Client: The target is glutathione peroxidase, with this sequence: MSIYEYTVTKANHESYSLAEYKNQVVLIVNTASECGFTKQFDGLEKLYQEYKGQGFTVLGFPCNQFGGQEPGSGAEAEQNCRLNYGVTFPIHEKIEVNGDNAHPLFKYIKEETKGIMGSKIKWNFTKFLVDRQGNVVARFAPTTTPEQLKKHIEKYL

The starting minibinder is: DPEHDEYVYDQIDDMVDTALKKAKSEKQRRLFRLMRDLVKRDRKDPEVDPDKLFDKFADTIQKVLNQ

Consultant: All structures and binding changes here are computed predictions, not laboratory measurements.

Client: What does A58F do to the binder?

Consultant: Predicted binding is sharply reduced. In the template, the best design so far, A58 in helix 3 rests against the target's W123. With phenylalanine the binder cannot be placed reliably, so the new contacts are unknown. The ring may be too bulky for that space.

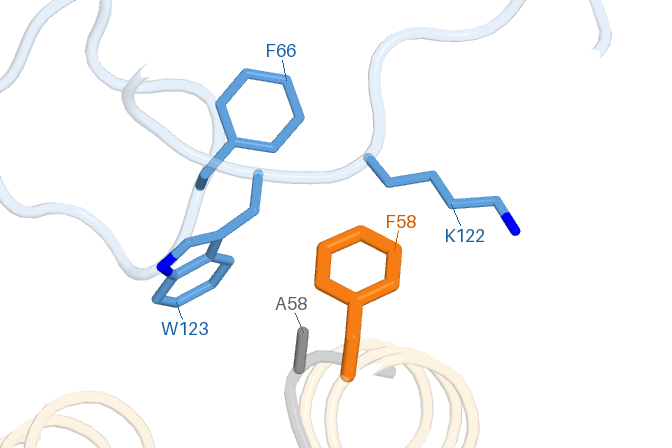
A58F beside target F66, K122 and W123, with the old side chain gray, the new one orange and target residues blue. The close-ups each come from a single predicted structure, whose polar contacts are dashed; the discussion ignores those that don't recur across predictions.

Client: And A58D?

Consultant: It scores far below the template, again with an uncertain placement. Aspartate is much smaller than phenylalanine, but putting a charge against the target's W123 ring probably costs it favorable contact with water.

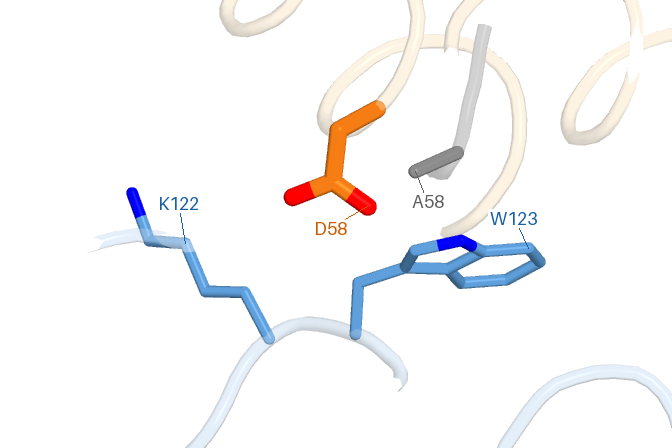
A58D with target K122 and W123.

Client: What about K21R in helix 1?

Consultant: Predicted binding is essentially unchanged. The lysine lies against target C35, whereas arginine hydrogen-bonds to that residue's backbone. Meanwhile binder K22 stops packing against target G68. The new bond brings no net gain, and the template keeps K21.

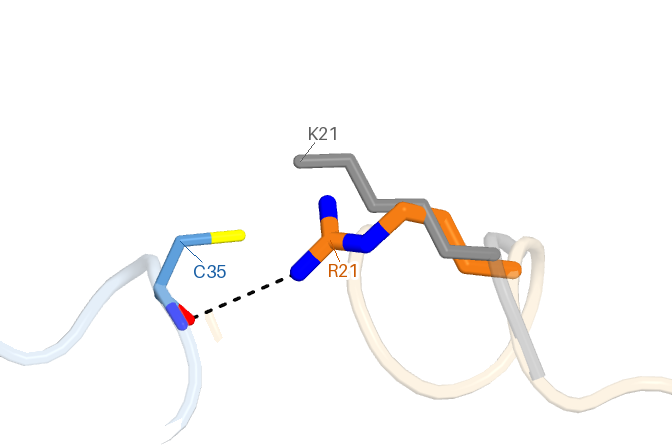
K21R near target C35.

Client: How does Y7I fare?

Consultant: It is a poorer predicted binder. Y7 in helix 1 spreads over target T143, T145 and P146, and the isoleucine variant has no dependable binding position. I infer that a short, branched side chain cannot cover what the flat ring does.

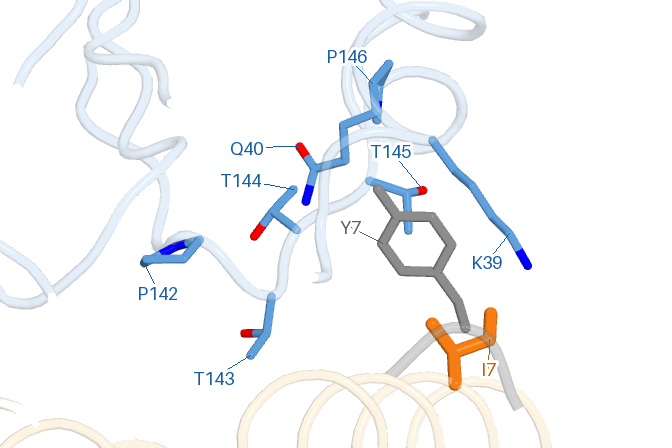
Y7I with target K39, Q40 and P142 through P146.

Client: What happens with A58W?

Consultant: Computed binding drops steeply, and the model cannot settle on a complex. Every replacement tried here is larger than alanine, which suggests little room beside target W123. A58 stays.

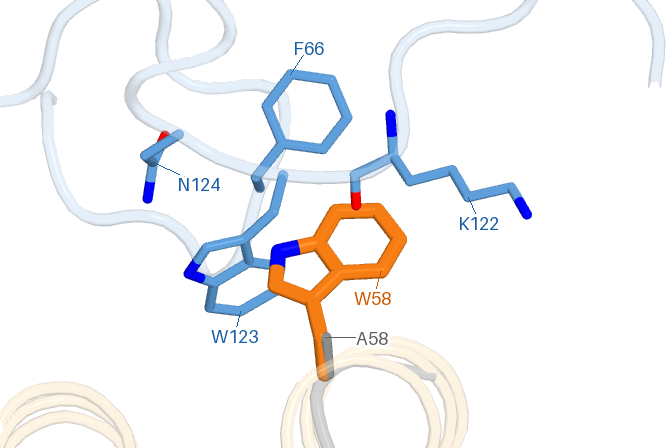
A58W laid onto the template's pose, with target F66, K122, W123 and N124.

Client: And Y7L?

Consultant: This variant scores below the template, with a docking too uncertain to interpret. Like isoleucine, leucine is hydrophobic but lacks tyrosine's ring and hydroxyl, so greasiness alone seems insufficient against target T143, T145 and P146.

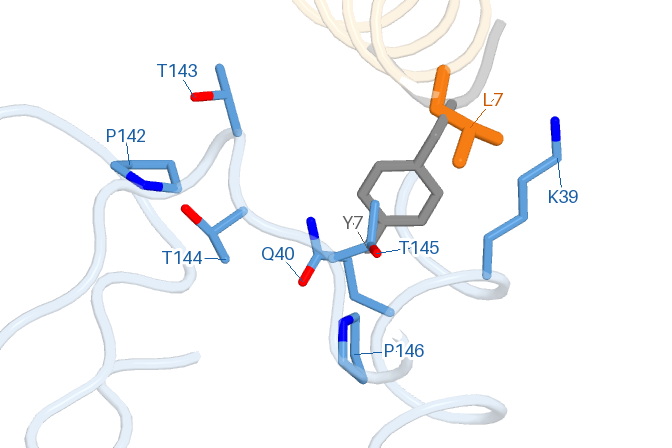
Y7L with target K39, Q40 and P142 through P146.

Client: What does D14E do in helix 1?

Consultant: It leaves predicted binding about where it was. Aspartate sits against target G36, which the longer glutamate only grazes. Binder H4 gains a hydrogen bond to target Q148, but binder T18 loses its bond to the target's C35 backbone, and binder K22 its packing with target G68. These shifts may cancel, and the edit is not kept.

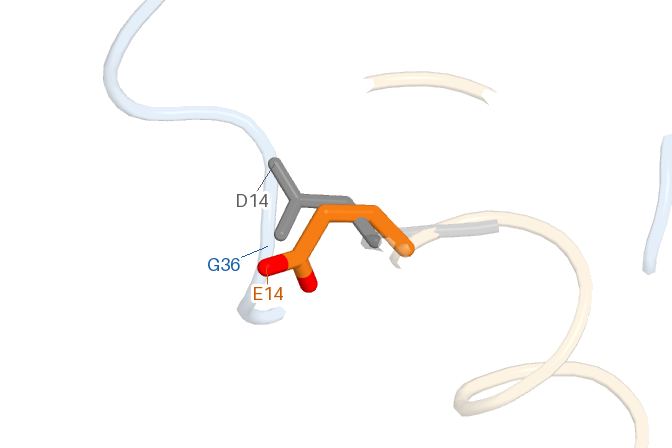
D14E near target G36.

Client: How about the same substitution in helix 3, D51E?

Consultant: It scores level with the template. D51 hardly reaches target T143, while glutamate is long enough to lean on it and form a hydrogen bond. Binder H4, however, leaves target T145. The template stays as it is.

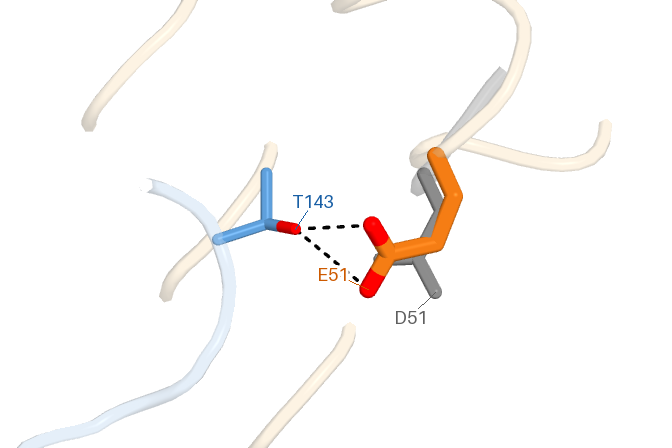
D51E near target T143.

Client: And D51L?

Consultant: Again, computed binding holds steady. Leucine nestles against target T143, binder H4 bonds to that residue's backbone, and binder Y7 reaches target F37 and K39. In exchange, binder Q11 leaves target Q40, and binder D10 packs less against target K39. Position 51 apparently needs no charge, but the edit is not adopted.

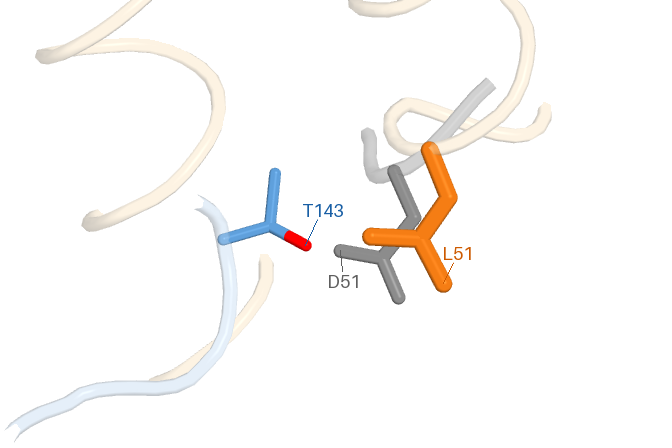
D51L near target T143.

Client: What about F54V together with I61T?

Consultant: The pair is a much poorer predicted binder, with no trustworthy placement. Both residues are in helix 3, where F54 presses on target W123, P142 and T143, and I61 only brushes W123. Losing the large ring is the likelier cause, but neither edit is tested alone.

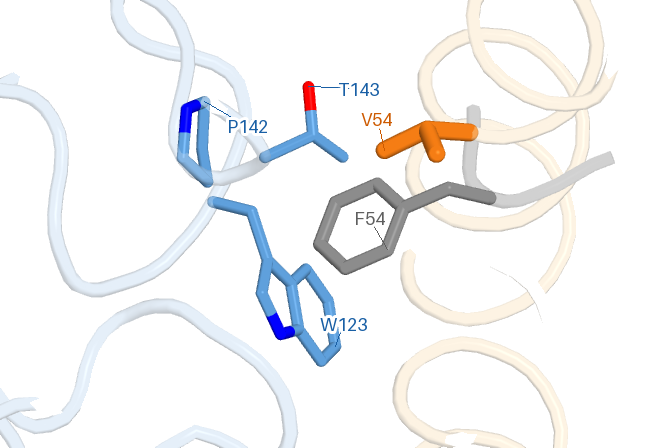
F54V with target W123, P142 and T143.

Client: What does V8I do?

Consultant: Predicted binding goes down. V8 in helix 1 touches target T143, and with isoleucine the binder's position becomes doubtful. Even one extra carbon may crowd this spot.

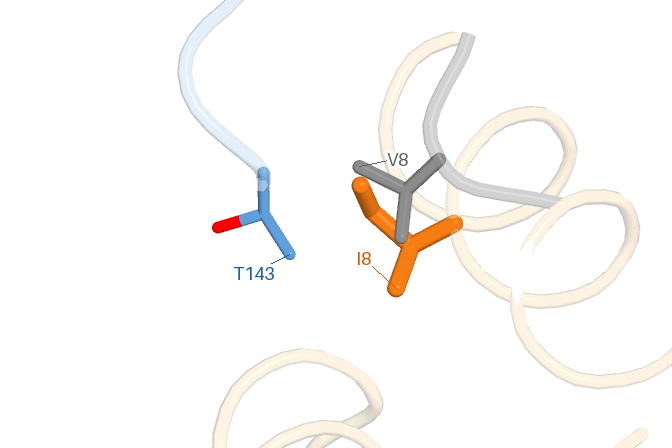
V8I near target T143.

Client: And V8A?

Consultant: It scores far above the template. Alanine still touches target T143, and binder H4 shifts from target T145 to lie against T143, hydrogen-bonding to its backbone and to target Q148. Some packing is lost between binder D10 and target K39, and between binder Q11 and target Q40. The smaller side chain probably lets this end of helix 1 seat better, which also fits the isoleucine result. V8A enters the template.

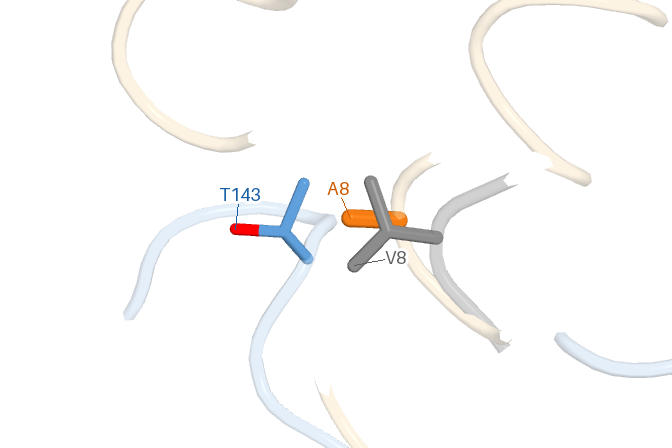
V8A near target T143.

Client: On that template, what does D51Y do?

Consultant: Predicted binding is reduced. D51 now hydrogen-bonds to target T143, and tyrosine replaces that bond with simple packing. Binder H4 slips from T143 back to target T145, and binder Y7 loses target F37, although binder D14 gains a salt bridge to target K39. Since leucine was tolerated on the earlier template, the ring's bulk may matter more than the lost charge.

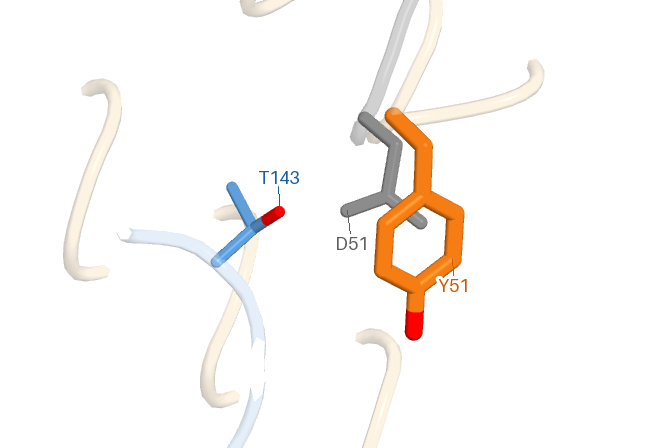
D51Y near target T143.

Client: What about Q11F in helix 1?

Consultant: Computed binding goes up. Glutamine touches target F37 and hydrogen-bonds to target Q40 and the P142 backbone. Phenylalanine gives up those bonds but fits among F37, Q40, W123 and P142 of the target. This largely aromatic, nonpolar patch plausibly suits a ring better than an amide. Binder T18 also gains a hydrogen bond to target Q69, and binder F54 reaches target K122, while binder A58 parts from W123. Q11F is carried forward.

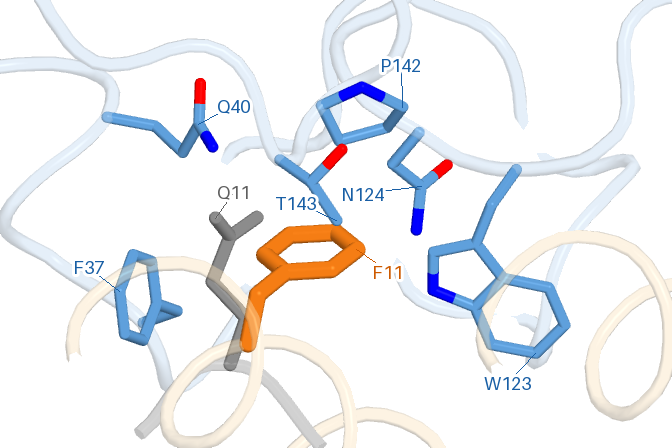
Q11F with target F37, Q40, W123, N124, P142 and T143.

Client: How does Y7L fare with A8 and F11 in place?

Consultant: The variant falls far below the template. Y7 now spans target F37, K39 and the stretch from T143 to P146, whereas leucine retains only T145. Binder F11 picks up target T143, and binder Q62 loses its bond to the target's Q65 backbone. The shrunken footprint supports the idea that this position needs tyrosine's breadth.

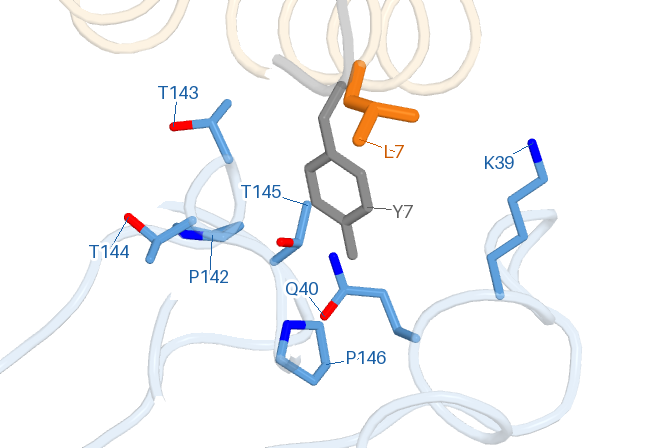
Y7L on the updated template, with target K39, Q40 and P142 through P146.

Client: And H4Y combined with A8I?

Consultant: Predicted binding is greatly reduced. H4 hydrogen-bonds to the target's T143 backbone and Q148, while tyrosine merely rests on T145 and Q148. Isoleucine still touches T143, but binder Y7 is drawn off target T143, T144 and P146. New hydrogen bonds, from Y7 to target Q40 and from binder D14 to the target's G36 and F37 backbone, do not compensate. Crowding at position 8 would fit V8I, but the two edits cannot be separated here.

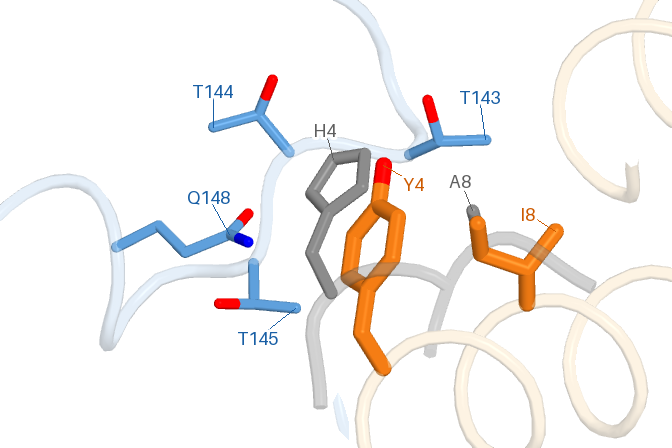
H4Y and A8I with target T143, T144, T145 and Q148.

Client: What do D14N and Q62N do together?

Consultant: They make a better predicted binder. D14 contacts target G36 and F37, and the neutral asparagine keeps only F37. In helix 3, Q62 bonds to the target's Q65 backbone and touches F66 and W123, whereas the shorter N62 bonds to the target's K122 backbone. The binder's terminal Q67 now lies against target Q65 and F66 and bonds to the G67 backbone. That rearrangement may explain the gain, though neither edit can be credited alone. Both join the template.

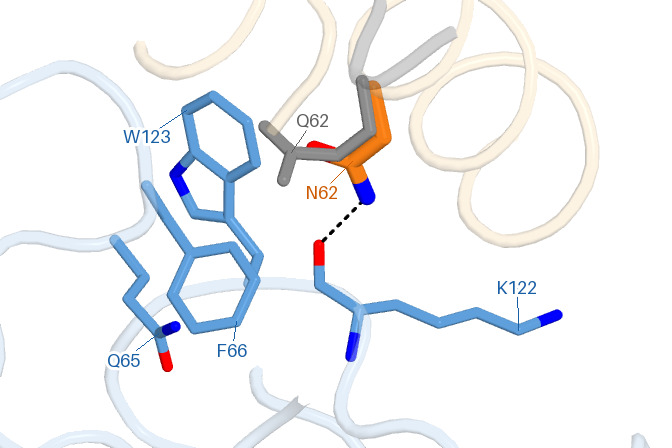
Q62N with target Q65, F66, K122 and W123.

Client: What about N14H with K22R?

Consultant: Predicted binding is about the same. Histidine keeps asparagine's contact with target F37 and adds G36. Arginine, also in helix 1, lies against target G67 just as lysine does, with the same charge. The similar contacts fit the similar outcome, and neither edit is kept.

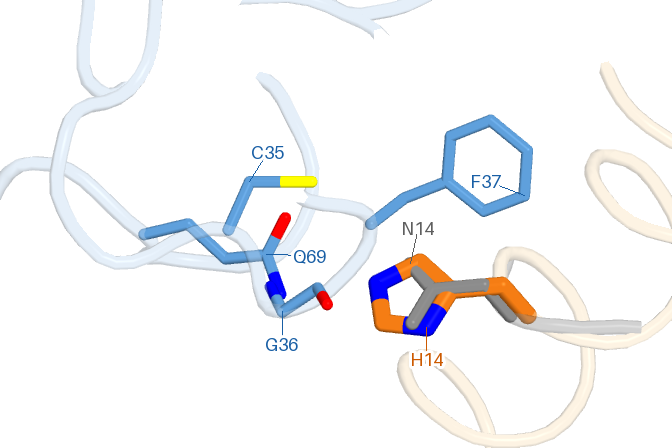
N14H with target C35, G36, F37 and Q69.

Client: Which design is best overall?

Consultant: The one carrying V8A, Q11F, D14N and Q62N. It scores far above the starting design, and its interface is predicted with confidence.

Its sequence is: DPEHDEYAYDFIDNMVDTALKKAKSEKQRRLFRLMRDLVKRDRKDPEVDPDKLFDKFADTINKVLNQ

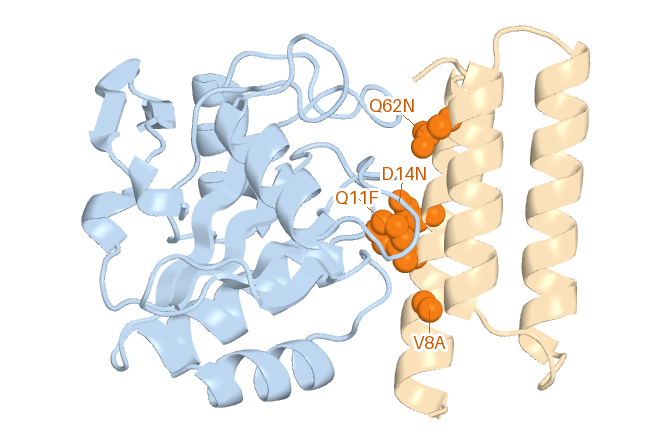
The final complex, with the target pale blue, the binder pale orange and the side chains that differ from the start as orange spheres.

Client: So what does this target want from a binder?

Consultant: The predictions favor aromatic side chains over the target's F37, W123 and P142 to P146 surface. Binder Y7 covers F37 and the threonine-rich loop, F11 sits between F37 and W123, and F54 lies on W123 and P142, though the case for F54 rests on a paired edit. Binder M15 and I61 add nonpolar contact with W123. Beside these rings, the predictions favor alanine at binder position 8, against target T143, and at position 58.

Polar contacts surround this core. Binder H4 bonds to target Q148, T18 to target Q69, D51 to target T143, and N62 to the target's K122 backbone, with N62 favored in combination with N14. Binder D10 forms a salt bridge with target K39, as binder D55 and D59 do with target K122, although these acids are not tested by any edit. Binder positions 14, 21 and 22 appear tolerant of the substitutions tried.

The predictions argue against bulk at binder position 8, large or acidic residues at 58, aliphatic replacements for Y7, tyrosine at 51, and shrinking F54 and I61 together. An added hydrogen bond is not enough to raise predicted binding here; how well the side chains fit appears to matter more.